Tuning a minibinder against DinB

The target was the damage-inducible protein DinB from Bacteroidota, and the sequence used may be one domain of it. The site was a mostly helical surface, with hydrophobic side chains set among charged ones and loops along its edge. Nothing was tested in the laboratory: all structures and effects on binding are model predictions.

Target sequence: MDTNNLTGAIAALMDEYKKAVDELIIVIRPINPQQLLKTIEPVSSNTDCISIQTILTHVAASMFSYAIYIENSVGLHTIRPERQEFDEVLPYISLIQEALNYNEDFFNRNPNITMEELNPARKINTRWGQQYDVEQMLEHAIVHILRHRRQIKNALAQFNS

Starting binder, 93 residues: MKRRRFRDDEDYRWDFWFAVDLFRFIMDNDDDDIDELLEVIKDADPRRKKYLKKRIKSFLQALKDDAKIDGDNPTEDLKVGPKEGKKFLKAFR

The starting binder used mainly its first and third helices. Its F16, F23, M27 and F59 lay against a hydrophobic strip formed by target L13, I142, V143 and L146. Binder R24 and R55 paired with target glutamates, while binder D66, D70, D72 and D77 gathered around target R147. All mutations below are in the binder, and each step was built on the best design so far and compared with it.

Step 1. M1→F + D28→E + D66→A + E76→K ranked about the same and was not kept. Binder E28 preserved the salt bridge to target R149, and positions 1 and 76 had little or no contact. Alanine at 66 gave up a salt bridge to target R147 and packing on target H144. The other acids around R147 may have made that loss tolerable.

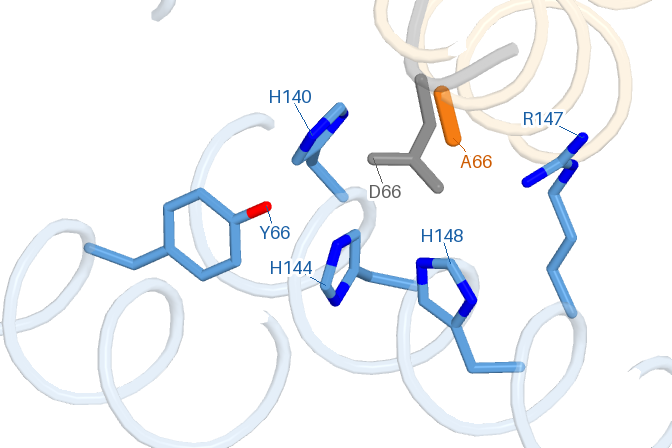
D66→A near target H140, H144 and R147, with the old side chain gray, the new one orange and target residues blue. The close-ups each come from a single predicted structure, whose polar contacts are dashed; the discussion ignores those that don't recur across predictions.

Step 2. With F16→I + F23→Y + K54→H + A62→I, predicted affinity was essentially unchanged, and the starting design stayed. The smaller I16 reached only target L13, where phenylalanine had also covered A12, E16 and I142. Binder Y23 and I62 kept their predecessors' partners. H54 lost the salt bridge to target E116, but new contacts from binder R3 to target E116 and D133 may have compensated.

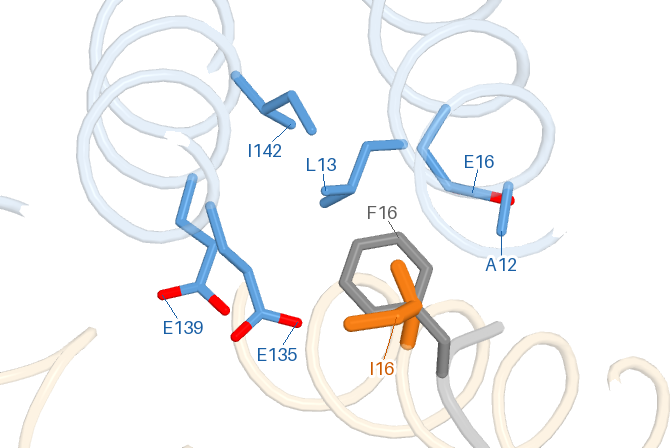
F16→I among target A12, L13, E16 and I142.

Step 3. F6→L + R7→L + R55→Q + D66→E left the modelled interaction about as strong as before and was set aside. Binder Q55 replaced salt bridges to target E135 and E139 with a hydrogen bond to E139. Binder E66 left target R147 and hydrogen-bonded to target Y66 and H140. In the binder's opening loop, L7 found target A9 and L6 made no lasting contact. Gains and losses apparently balanced.

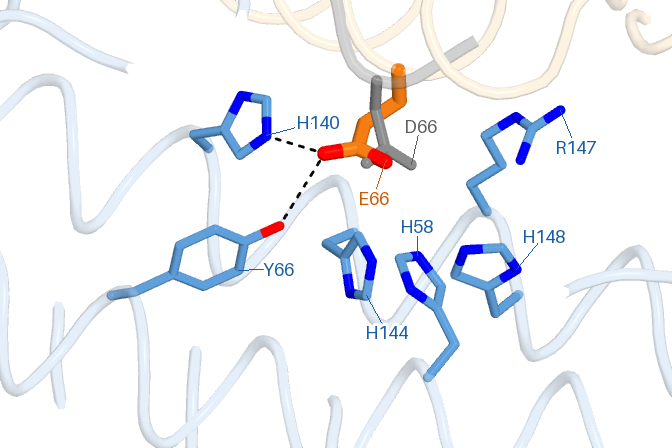
D66→E beside target Y66, H140, H144 and R147.

Step 4. M27→Q + A62→L + L63→F + D66→S ranked worse and was dropped. Binder Q27 hydrogen-bonded to the backbone of target L146 but lost methionine's packing on target R147, and S66 held that arginine by hydrogen bonds in place of a salt bridge. Binder L62 shifted from target H140 toward E139, while F63 kept leucine's partners. Binder K54 and S58 also lost their links to target E116 and E139, so no single cause stood out.

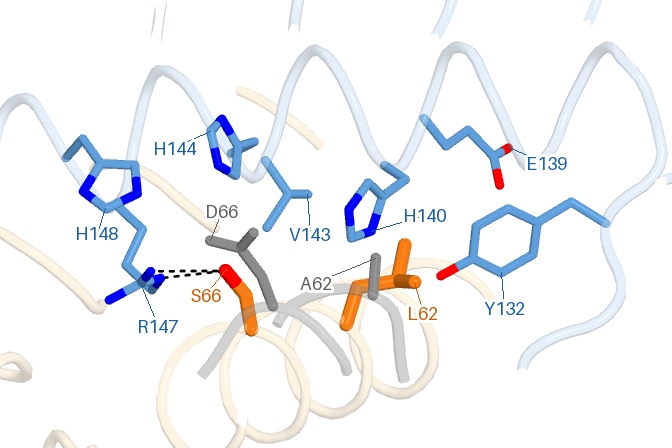
D66→S and A62→L near target E139, H140, V143 and R147.

Step 5. Predicted affinity decreased with V20→E + K54→R + D70→I + D77→N, which was not kept. The binder shifted on the target. Its I70 and N77 could not form the salt bridges that the aspartates had made with target R147, and R54 lost target E116. Binder E20 gained a salt bridge to target R149 but sat near the like charge of target E23. Removing negative charge around R147 plausibly contributed.

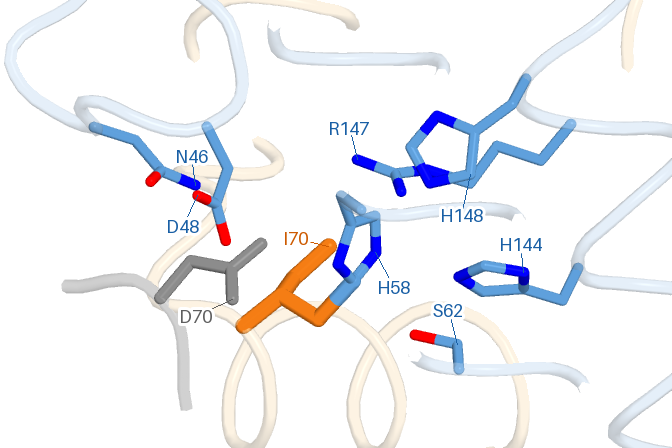
D70→I near target N46, D48 and R147, with the old binder laid onto the new pose.

Step 6. D66→P + D77→N ranked far worse and was discarded. No reliable binding arrangement emerged, so there were no new contacts to read. Both aspartates had paired with target R147. Since alanine had been tolerated at 66, the cause may have been proline disrupting the third helix, the further loss of charge at 77, or both.

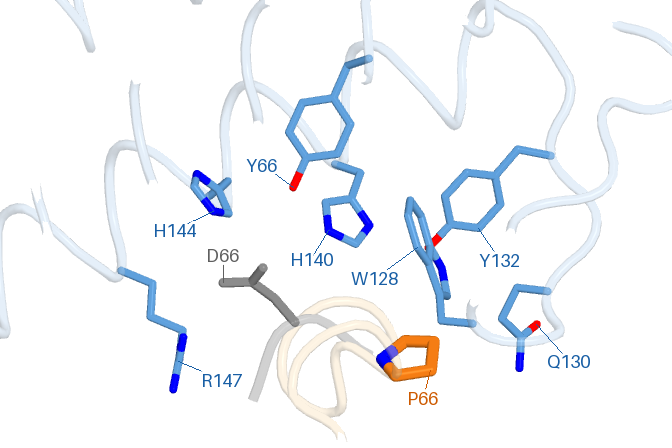
D66→P near target H140, H144 and R147, with the variant laid onto the earlier design's pose.

Step 7. The modelled interaction got weaker with A62→W + D66→A, and the starting design remained the best so far. The tryptophan extended alanine's packing on target H140 and V143 to H144 and R147, and hydrogen-bonded to target Y66. However, binder A66 lost steady contact, and binder M27 and L63 came away from target L146 and V143. The ring may have gained its place at the expense of nearby packing.

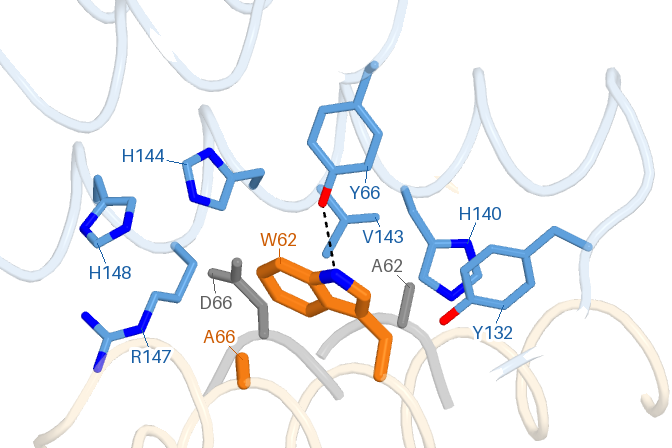
A62→W and D66→A beside target Y66, H140, V143, H144 and R147.

Step 8. R3→K + F6→I + L63→I + D70→K caused a large decrease in predicted affinity and was rejected. The model could not place this binder with confidence. Positions 3 and 6 had made no steady contact, but L63 had rested on target V143 and R147, and D70 had linked target N46, C49 and R147. Lysine at 70 would bring a positive charge toward that arginine, and β-branched isoleucine suits a helix less well than leucine. Either could have mattered.

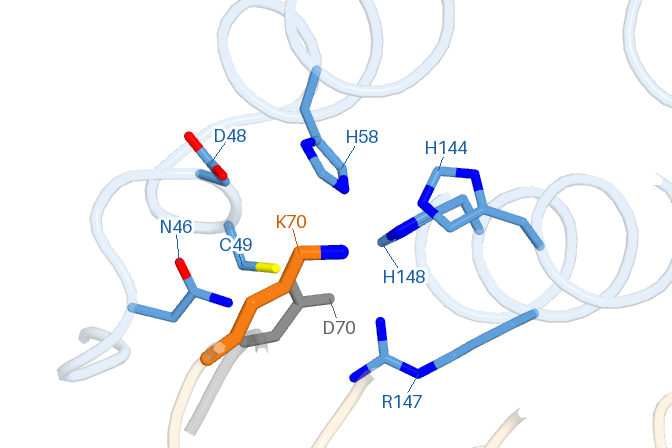
D70→K near target N46, D48, C49 and R147.

Step 9. Y12→K + W17→H + F59→H + A62→W ranked far better and became the best design so far. Binder K12 formed salt bridges with target E116 and E135, where tyrosine had hydrogen-bonded to E135. Binder H17 kept the hydrogen bond to target E16 and added packing on A12. Binder H59 retained phenylalanine's packing on target E139 and V143 while adding a hydrogen bond to E139. W62 spread across target Y132, Q136, E139, H140 and V143. Hydrogen-bond donors and positive charge seem suited to this acidic stretch, though no mutation was tested alone. Unlike in step 7, the tryptophan had D66 and a smaller residue at 59 as neighbours, which may explain the different result.

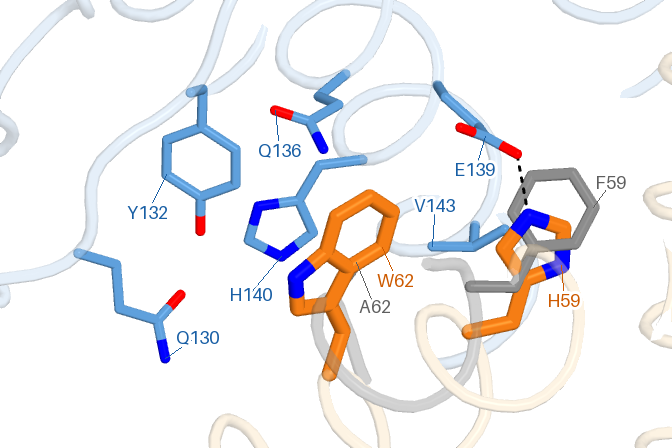
A62→W and F59→H against target Y132, Q136, E139, H140 and V143.

Step 10. R13→I + D21→N + D28→Q + P74→D lowered predicted affinity, so the step 9 design stayed. Binder N21 removed a like-charge pairing with target E16, but Q28 exchanged salt bridges to target R149 and K153 for hydrogen bonding and packing. Binder I13 lost target A12, and D74 only grazed target R147. The binder also shifted, and its W62 left target E139 and V143, which may have added to the cost.

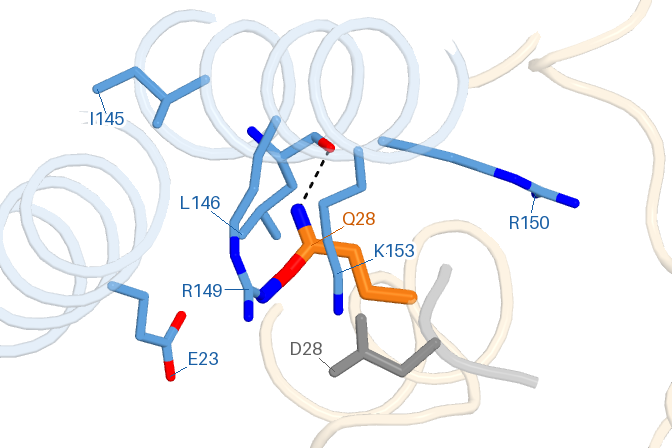
D28→Q near target L146, R149, R150 and K153.

Step 11. With W62→S + D77→W, the modelled interaction got much weaker, and neither mutation was kept. Serine hydrogen-bonded to target H140 and touched V143, but covered far less surface than tryptophan. Binder W77 scarcely reached target R150, with which aspartate had formed a salt bridge. Binder H59 also lost its hydrogen bond to target E139. Both the lost bulk and the lost charge were plausible causes.

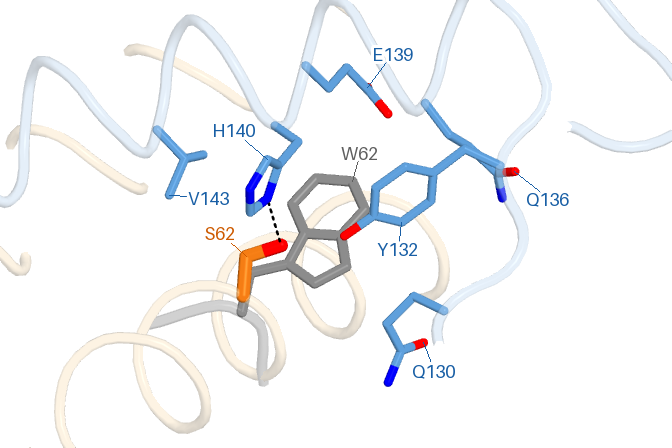
W62→S near target Y132, Q136, E139, H140 and V143.

Step 12. D21→F + D28→S + D72→E + P74→A ranked far worse and was abandoned. No dependable complex was predicted. Serine could not replace the salt bridges from binder D28 to target R149 and K153, and the longer E72 may have fitted target R147 less well than aspartate. Without a structure to inspect, these remained guesses.

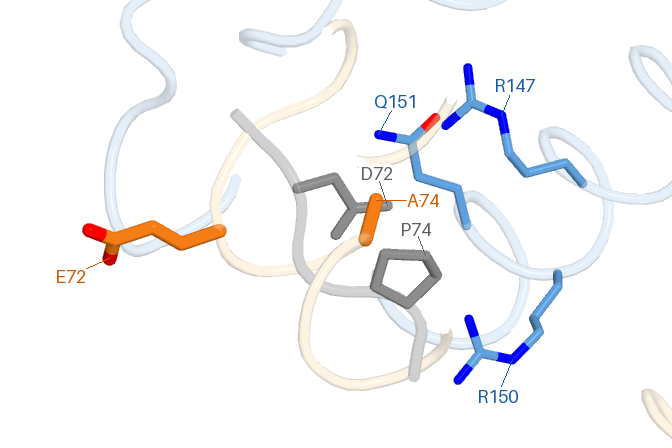
D72→E and P74→A near target R147, R150 and Q151, with the variant laid onto the earlier design's pose.

Step 13. V20→H + D28→E + D66→Q + D72→S weakened the modelled interaction and was not carried forward. Binder E28 kept its salt bridges, but S72 lost the one to target R147, and Q66 lost a hydrogen bond to target H140. H20 added contact with target E139, while binder F23 and M27 came off target L146 and binder H59 lost its hydrogen bond to E139. As with glutamate in step 5, a larger polar residue may have fitted position 20 less well than valine.

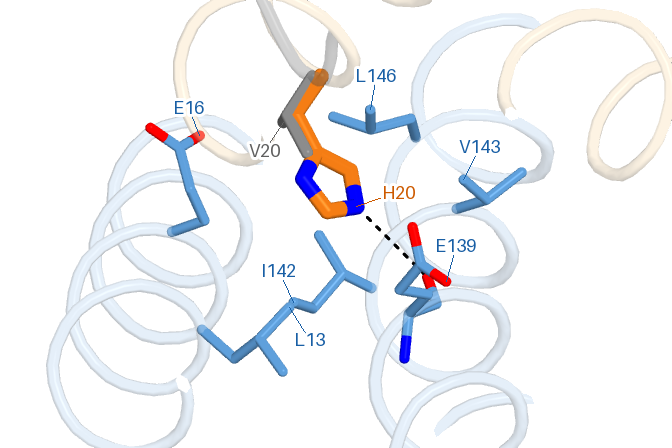
V20→H among target E16, E139, I142 and L146.

Step 14. Predicted affinity increased with D65→S + P74→L, and this became the best design so far. The mutated residues' own contacts did not explain the gain: S65 lost aspartate's hydrogen bond to target Q130, and L74 only brushed target R147 and R150. The effect may have been indirect. Binder K12, M27 and R55 gained packing on target E116, R147 and Q136 respectively, while binder W62 moved away from target Y132 and E139.

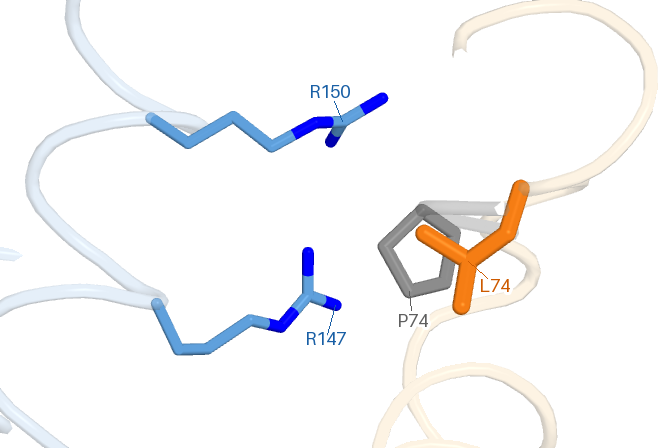
P74→L beside target R147 and R150.

Step 15. F23→Y + K64→E ranked far worse, leaving the step 14 design in place. Binder Y23 still lay on target V143 and L146 but lost R147, and position 64 had no steady contact before or after. Burying a hydroxyl may have been costly here, although the same mutation came with no net loss in step 2. The charge reversal at 64 may also have mattered, and the contacts did not account for so large a drop.

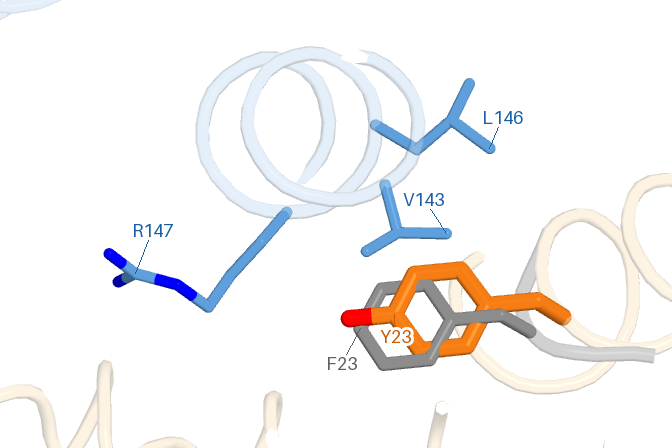
F23→Y against target V143, L146 and R147.

Step 16. D8→H + I69→K decreased predicted affinity and was not kept. Position 8 stayed clear of the target. Binder K69 lay against target W128, whereas isoleucine had rested on target N46, and binder K12 lost its packing on target E116. An extra positive charge among the binder's acids that served target R147 may have been unfavorable.

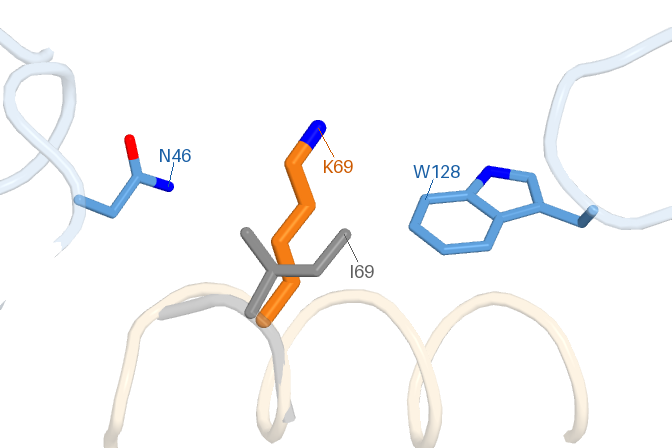
I69→K near target N46 and W128.

The best design overall came from step 14 and carried Y12→K + W17→H + F59→H + A62→W + D65→S + P74→L. It ranked far better than the start, and its interface was predicted with confidence.

Final binder: MKRRRFRDDEDKRWDFHFAVDLFRFIMDNDDDDIDELLEVIKDADPRRKKYLKKRIKSHLQWLKSDAKIDGDNLTEDLKVGPKEGKKFLKAFR

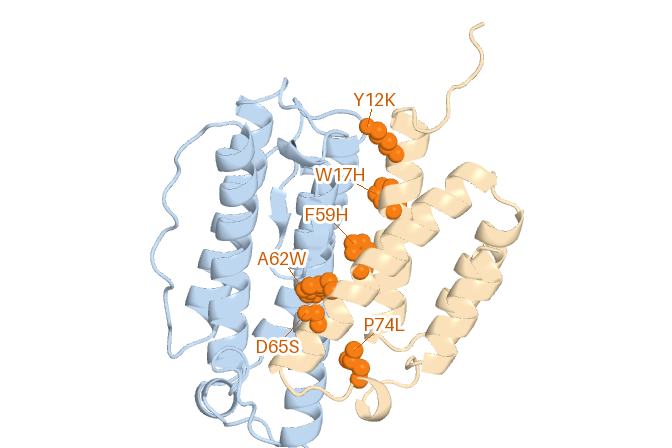
The whole final complex, with the target pale blue, the binder pale orange and the side chains that differ from the start as orange spheres.

The predictions favored a hydrophobic centre with matched charges on either side. In the centre, binder F16, V20, F23, M27 and L63 covered target L13, I142, V143, L146 and the side of R147. A large aromatic at binder 62 lay over target W128, H140, V143 and H144, though tryptophan featured in a gain only alongside K12, H17 and H59, with D66 retained.

On the acidic side, the favored designs offered positive charges and hydrogen-bond donors: binder K12 for target E116 and E135, H17 and R24 for target E16 and E23, and R55 and H59 for target E139. On the basic side they offered acids: binder D28 for target R149 and K153, and D66, D70 and D72 for target R147.

The predictions argued against removing the acid at binder 28, 70, 72 or 77, putting proline in the third helix, adding lysine at 69 or 70, shrinking W62, and placing larger polar residues at 20. Every mutation was tested in company, so these preferences are inferences about groups of changes.